User: The target is ADP-ribosyl cyclase/cyclic ADP-ribose hydrolase from fabids.

Target sequence: MAINEEATPSPSSSRPWKYHVFLSFRGEDTRNNFTGHLCRALRQKGINTFMDDELRRGEDISTALLQAIEESKISIIVFSEDYASSKWCLDELVKILDCKKSFEQMVWPVFYKVDPSDIRNYRASFGKALANHECKFKDNMEKVQIWKAALKEAANLSGWPLLDEYFSIHPL

Starting minibinder: MRRLREIERALRILFADLDPEERRIAFAIFYGLVRSDPDLPPFSLRVNGNELRYERDPDGRPTFRFRSSDPRKRRRFRELERQ

Modelled complex:
Amino acid sequence: MAINEEATPSPSSSRPWKYHVFLSFRGEDTRNNFTGHLCRALRQKGINTFMDDELRRGEDISTALLQAIEESKISIIVFSEDYASSKWCLDELVKILDCKKSFEQMVWPVFYKVDPSDIRNYRASFGKALANHECKFKDNMEKVQIWKAALKEAANLSGWPLLDEYFSIHPL
Amino acid sequence: MRRLREIERALRILFADLDPEERRIAFAIFYGLVRSDPDLPPFSLRVNGNELRYERDPDGRPTFRFRSSDPRKRRRFRELERQ
Repeated sequence: MAINEEATPSPSSSRPWKYHVFLSFRGEDTRNNFTGHLCRALRQKGINTFMDDELRRGEDISTALLQAIEESKISIIVFSEDYASSKWCLDELVKILDCKKSFEQMVWPVFYKVDPSDIRNYRASFGKALANHECKFKDNMEKVQIWKAALKEAANLSGWPLLDEYFSIHPL
Repeated sequence: MRRLREIERALRILFADLDPEERRIAFAIFYGLVRSDPDLPPFSLRVNGNELRYERDPDGRPTFRFRSSDPRKRRRFRELERQ
């Protein structure tokens, strides 16, 4: 870390960042609604946001995507119904959690129309997706176990369990 | 909207532990999503033992819910309820 960054107030990071926010999401679920709106809202506030949802072809996640994760201050994970059906989303998730450990990056899970307990306990669409991956990747079950561990870790990031005491506001 | 100032106060309580840049991002999430899509489906955001939730109540009205593992924040929320 450069001393000049500590002496210069920077709103973005303790390390040089290219992006304030990296968005991890399932494009088929949320590109044209929740995540698209989120990205626009962040960018309209001057928050440099990486949103790249269509270069996941072939066997491996792109180098550019991996670099974007590394060069981001915060990764926001938008969990949605089909998030775990995509091996690329799961590979992104593993990388995001690695960066959290290696670079002390923050990770903020968003649960969009999904219950975190279904992710943590591999139920509903998450259970189905993992069962399909177990079948498809029989020769690399170690990878499937890594994906399962990452899902559970991410679902627990925010201090599980929380008390059910809510303060509620109804906007008119 | 009078309720906007209440929501902002609740957000400041909920995210008091975030640095200024992180809090700016959390506020941008809230304002951008709520203002850009009034029919937005339910979601929740969890940060460091804190949860912001957007959902509809049984009457179909949009509702913001705030909870925290921090007992000081919970007390401040109870104080806001009493006004």

All structures and binding outcomes here are computed predictions, not measurements.

The first candidate changes Leu80 to Val in the binder's third helix, where leucine rests against the target's Phe167. What happens?

Advisor: The replacement is predicted to be tolerated, without a gain, so the starting design remains the parent sequence. Valine still reaches Phe167, suggesting that a shorter hydrophobic side chain suffices.

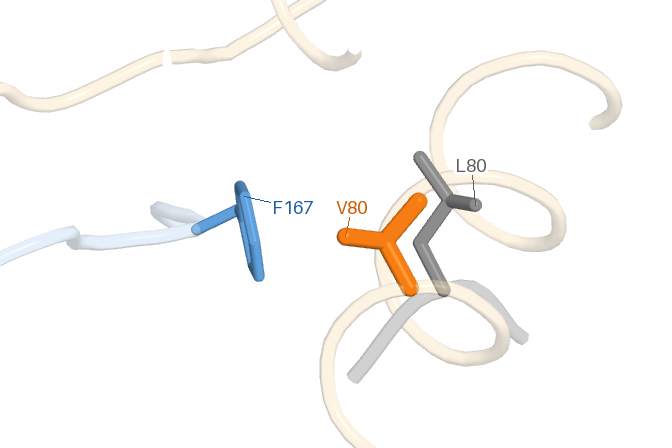
Leu80 to Val beside target Phe167, with the old side chain gray, the new one orange and target residues blue. Each close-up shows one of several predicted models, with close polar atoms joined by dashes; the text follows the consensus of the predictions, so the two can differ.

User: What about Leu45 to Ala? This first-strand leucine lies against the target's Trp108 and Val110.

Advisor: It is predicted to destabilize the complex severely and is dropped. Alanine only grazes target Pro109 and Val110. Its methyl group is probably too small to cover the hydrophobic surface beside the strand.

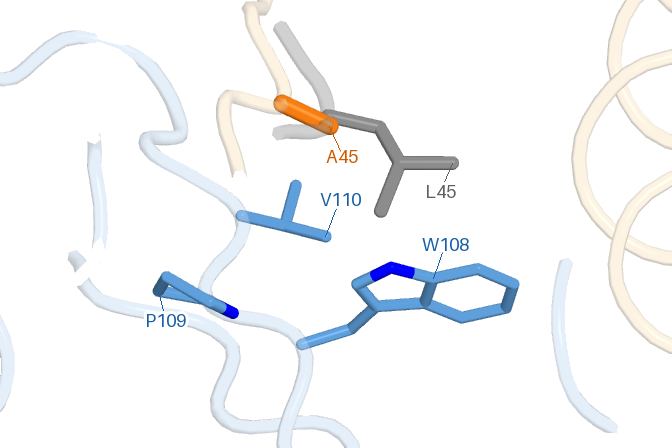
Leu45 to Ala, with target Trp108, Pro109 and Val110.

User: Next come Asp19 to Glu in a loop and Ala28 to Ser in the second helix. The aspartate forms a salt bridge with target Lys73, and the alanine touches target Lys45.

Advisor: The pair is predicted to be neutral, leaving the parent sequence unchanged. Glu19 finds no lasting partner, while Ser28 brushes the target's Ala41, Leu42 and Lys45. The original contacts may contribute little, though neither replacement is assessed alone.

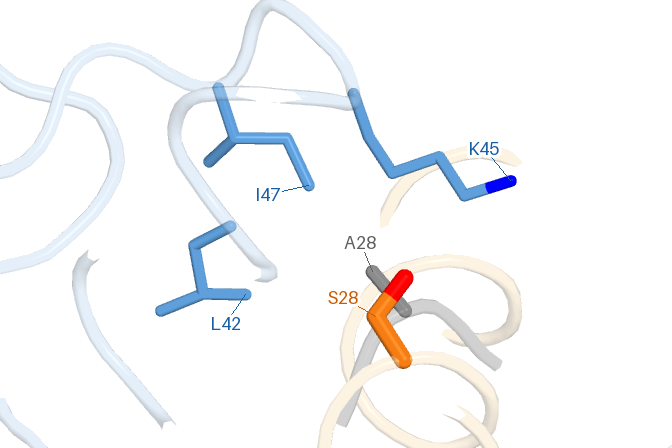
Ala28 to Ser, with target Leu42, Lys45 and Ile47.

User: How does Val47 to Trp fare? The valine sits in the first strand, against target Trp108.

Advisor: It is predicted to be highly damaging and is not kept. The new ring meets target Met106 and Trp108, but the binder's Glu22 and Ile25 lose contact with Trp108. Despite some new contacts nearby, the bulky indole probably disturbs how the second helix sits.

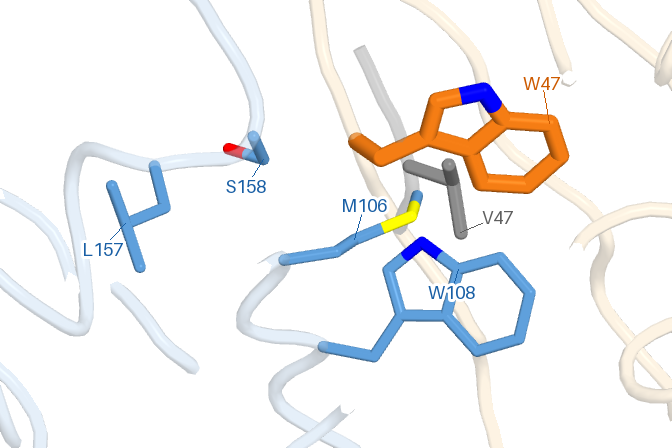
Val47 to Trp, with target Met106, Trp108, Leu157 and Ser158.

User: And Pro42 to Gln? This loop proline makes a backbone hydrogen bond with the backbone of target Lys113.

Advisor: This candidate is predicted to improve binding and becomes the parent sequence. Glutamine only skims the target's Tyr112, Lys113 and Val114, and the hydrogen bond is absent, so the contacts do not explain the gain. Removing proline's ring may let the loop enter the first strand with less strain.

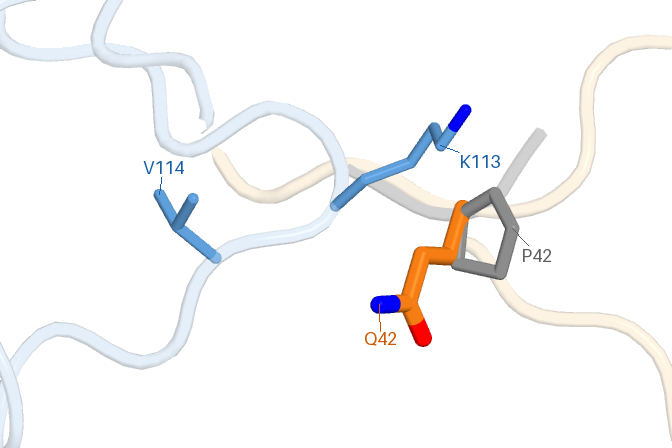
Pro42 to Gln, with target Lys113 and Val114.

User: In the second helix, Ile25 nestles against the target's Val21, Ile47 and Trp108. What does Ile25 to Tyr do?

Advisor: It underperforms in silico, so isoleucine stays. Tyrosine retains target Ile47 and Trp108 and reaches His20 and Ile74, but leaves Val21. The binder's Glu22 also parts from Trp108. A long ring with a polar tip may fit this hydrophobic patch less well than a compact, branched chain.

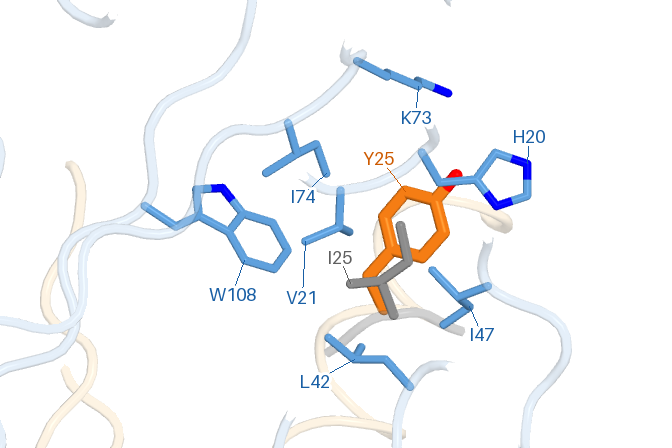
Ile25 to Tyr, with target residues including His20, Val21, Ile47, Ile74 and Trp108.

User: Further along that helix is Leu33 to Trp. The leucine contacts target Phe34, His37 and Leu38.

Advisor: This is predicted to impair binding and is set aside. The binder adopts a different pose, with tryptophan against the target's Phe34, Tyr112 and Phe167. The fused rings may be too large for the original arrangement.

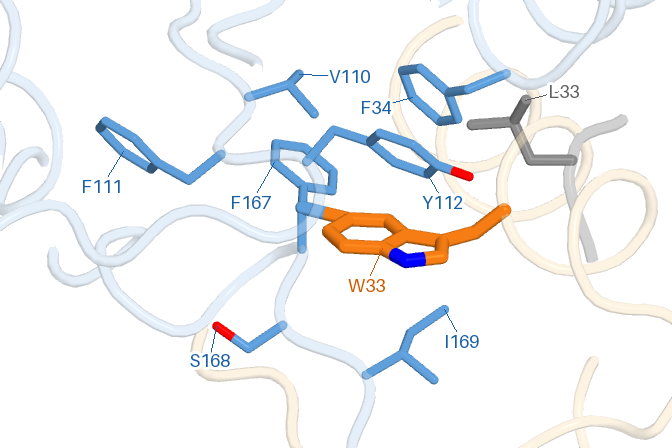
Leu33 to Trp, with target residues including Phe34, Tyr112 and Phe167.

User: What follows from Leu40 to Asp, in the loop before the first strand? The leucine leans on target Phe34.

Advisor: The replacement is predicted to stabilize the complex and joins Gln42 in the parent sequence. Asp40 forms a salt bridge with target Lys113 and hydrogen bonds to it through its own backbone. Elsewhere, the binder's Arg2 gains a backbone hydrogen bond with target Pro171, while the second helix loses some contacts. Pairing opposite charges plausibly suits this loop better than the hydrophobic contact does.

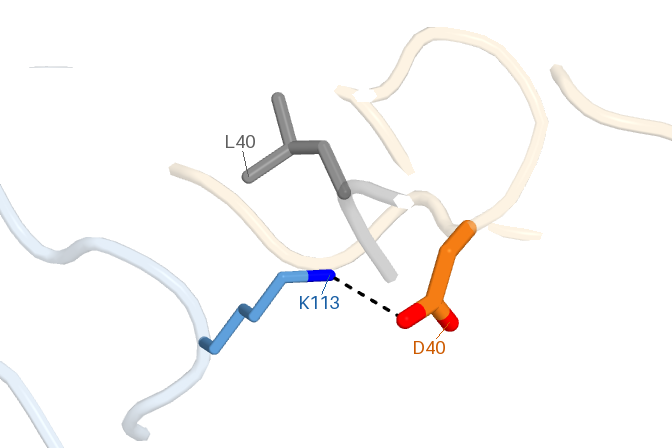
Leu40 to Asp beside target Lys113, with the old binder laid onto the new pose.

User: At the binder's amino terminus, Met1 touches target Pro171. What about Met1 to Ala?

Advisor: Predicted binding is essentially unchanged, and methionine stays. Alanine makes no persistent contact, and the binder's Arg2 loses its bond to Pro171, but neighbouring Arg3 now meets that proline. The terminus seems able to settle in comparable arrangements.

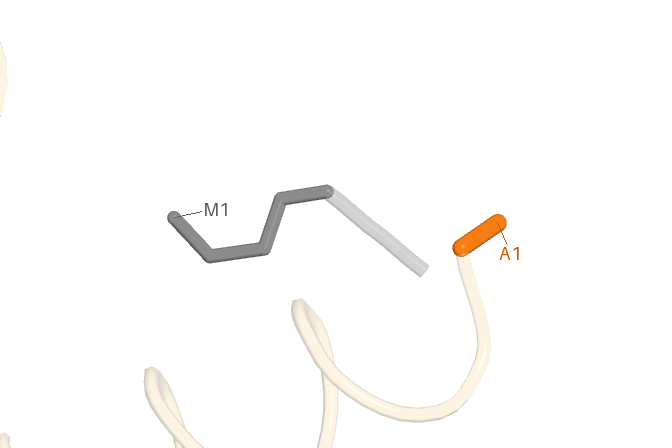
Met1 to Ala, with the old binder laid onto the new pose and no target residue near enough to draw.

User: Another candidate combines Ala26 to Leu in the second helix with Arg61 to Ser in the third strand. The old residues touch target Trp108 and His170, respectively.

Advisor: Together they are predicted to be damaging, and neither is kept. Leu26 still meets Trp108, Ser61 loses His170, and the binder's amino-terminal contacts shift. Crowding at the tryptophan or loss of the histidine contact could be responsible, but this candidate cannot separate them.

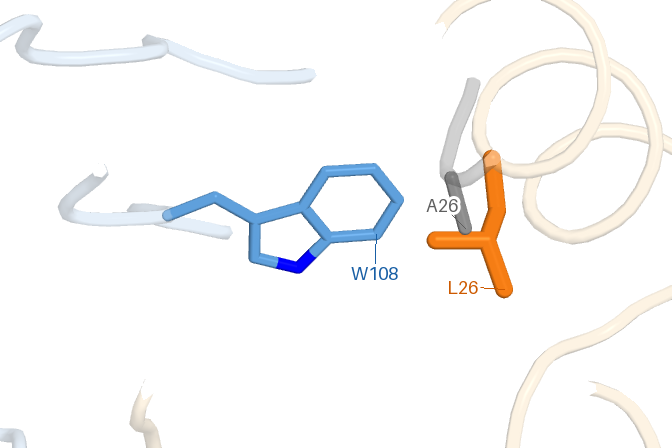
Ala26 to Leu beside target Trp108.

User: Arg78, in the third helix, forms a salt bridge with target Glu165. How does Arg78 to Lys compare?

Advisor: It is predicted to be tolerated, and the parent sequence stands. Lysine preserves the salt bridge, so either positive side chain appears to serve.

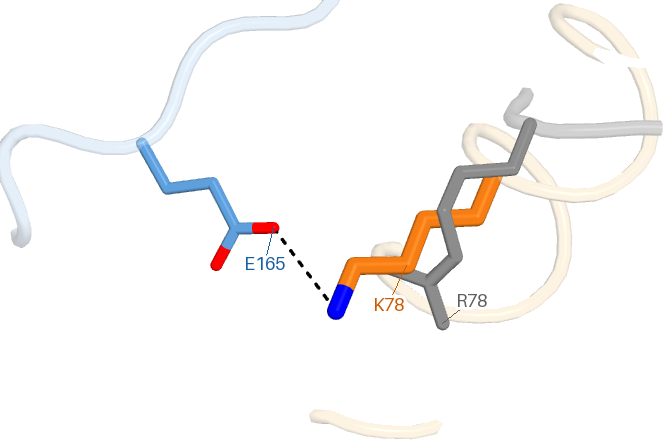
Arg78 to Lys beside target Glu165.

User: Consider Gly32 to Thr with Arg46 to Val. The glycine, in the second helix, lightly brushes target Phe34, His37 and Leu38. The arginine, in the first strand, contacts target Ser158 and Leu162.

Advisor: This candidate outperforms the parent sequence in silico, and both replacements carry forward. Thr32 sits firmly against the residues glycine only brushes. Val46 makes a backbone hydrogen bond with target Pro109 and lies against Pro109, Leu157 and Ser158. Threonine may fill a gap, while valine's branched shape generally favors strands, but the gain cannot be assigned to either alone.

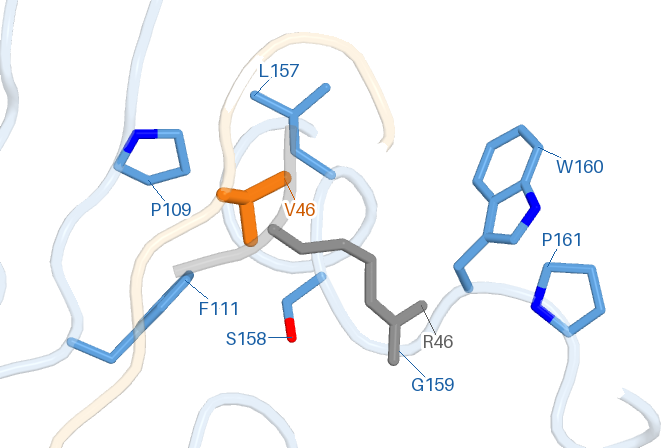
Arg46 to Val, with target residues including Pro109, Phe111, Leu157 and Ser158.

User: What about Phe77 to Tyr, where the third helix meets target Phe167?

Advisor: The two perform alike in silico, so phenylalanine remains. Tyrosine keeps the aromatic contact, and its hydroxyl apparently adds little.

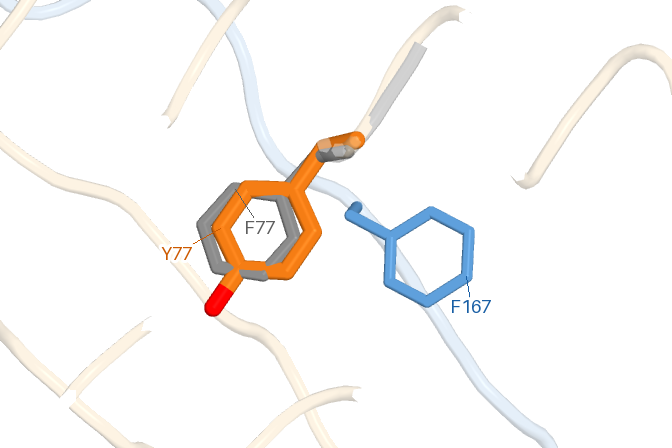
Phe77 to Tyr beside target Phe167.

User: In the second strand, Glu51 hydrogen bonds to target Ser158. What happens with Glu51 to Ile?

Advisor: The predicted effect is neutral, and the replacement is not adopted. Isoleucine rests against Ser158 without the hydrogen bond, suggesting that the bond is dispensable or that the new packing offsets its loss.

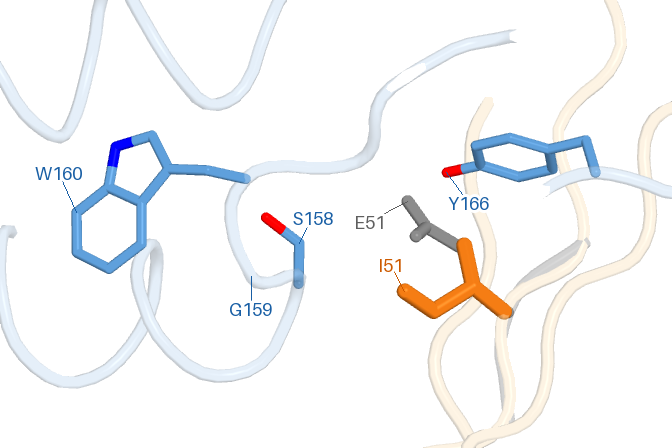
Glu51 to Ile, with target Ser158, Gly159, Trp160 and Tyr166.

User: And Arg67 to His? This third-strand arginine lies along target Trp160 and Tyr166.

Advisor: Histidine is predicted to be tolerated, without displacing the parent sequence. It keeps Tyr166 and exchanges Trp160 for the target's Leu163, perhaps a roughly even trade.

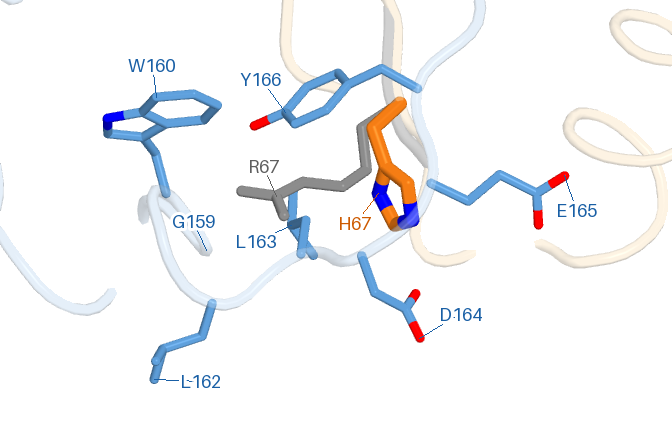
Arg67 to His, with target residues including Trp160, Leu163 and Tyr166.

User: Arg74, in the third helix, has no consistent target partner in the parent sequence. How does Arg74 to Gln fare?

Advisor: Modelled binding stays about level, so arginine is retained. Glutamine hydrogen bonds to the backbone of target Glu165. That bond may do little more than replace one with water.

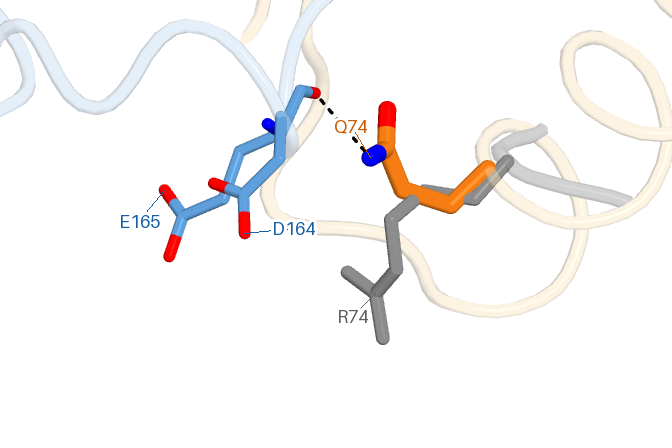
Arg74 to Gln, with target Asp164 and Glu165.

User: What does Ile7 to Asn do in the first helix, where isoleucine contacts target Ile169?

Advisor: It is predicted to destabilize the complex and is discarded. Asparagine still touches Ile169, but the binder's Arg3 loses that residue and its hydrogen bond to the backbone of target His170. Binder Met1 also leaves target Pro171. A polar amide is probably a poor partner for this hydrophobic spot.

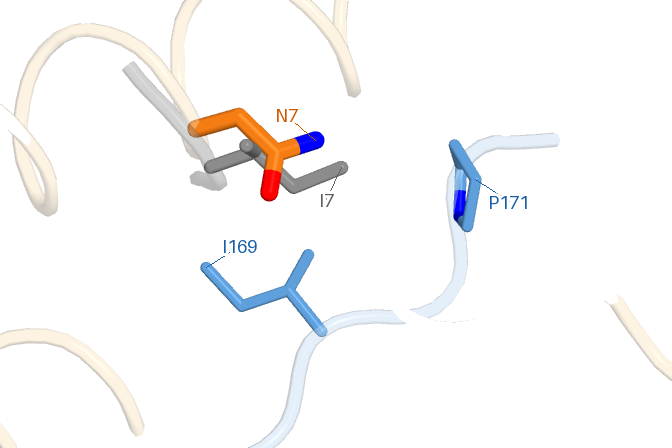
Ile7 to Asn, with target Ile169 and Pro171.

User: How about Ala28 to Ile with Leu33 to Phe, both in the second helix? The alanine now grazes target Leu38, Leu42 and Lys45, while the leucine contacts target Phe34, Val110 and Tyr112.

Advisor: The combination is predicted to be tolerated, with no advantage, and is not carried forward. Ile28 settles against the target's Ala41, Leu42 and Lys45, while Phe33 keeps target Phe34 and Tyr112 but loses Val110. Both replacements could be neutral, or their effects could cancel.

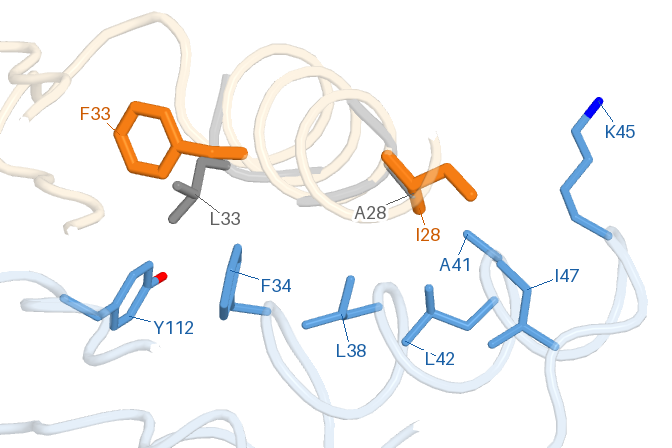
Ala28 to Ile and Leu33 to Phe, with target residues including Phe34, Ala41, Leu42, Lys45 and Tyr112.

User: Which design is best overall?

Advisor: It carries Gly32 to Thr, Leu40 to Asp, Pro42 to Gln and Arg46 to Val. It far outperforms the starting design in silico, and its interface is predicted with confidence.

Final sequence: MRRLREIERALRILFADLDPEERRIAFAIFYTLVRSDPDDPQFSLVVNGNELRYERDPDGRPTFRFRSSDPRKRRRFRELERQ

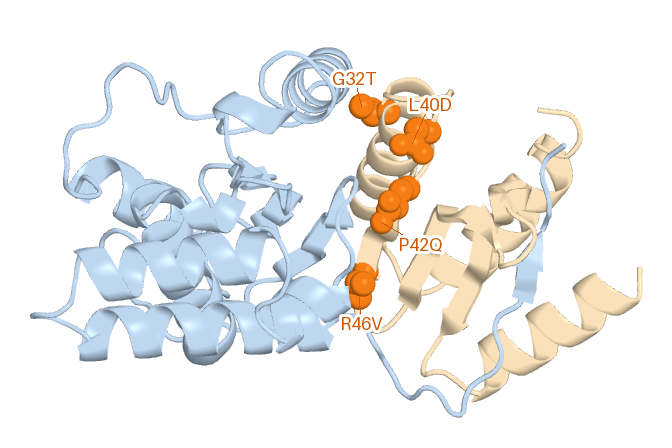
The whole final complex, with the target pale blue, the binder pale orange and side chains that differ from the start as orange spheres.

User: What does this target want from a binder?

Advisor: The predictions favor closely fitted aliphatic side chains around the target's Trp108, notably binder Ile25 and Val47. Leucine is strongly preferred to alanine at binder position 45, although it makes no clear target contact in the final model. Near target Phe34, position 33 suits leucine, with phenylalanine tolerated alongside Ile28. Binder Thr32 and Val46 are favored as a pair.

Backbone hydrogen bonds line both parts of the modelled interface. Binder Gln42, Ser44 and Val46 pair with target Lys113, Phe111 and Pro109, while binder Phe64 and Phe66 pair with target Ile169 and Phe167. Beside Lys113, the predictions favor an acidic residue at binder position 40 and glutamine over proline at 42. Against Ile169 they favor a hydrophobic residue at position 7, while Phe167 accepts similar alternatives at 77 and 80. Binder positions 1, 51, 67, 74 and 78 also tolerate the replacements tried.

The predictions argue against large aromatics at binder positions 25 and 47, tryptophan at 33, alanine at 45, a polar amide at 7, and Leu26 combined with Ser61.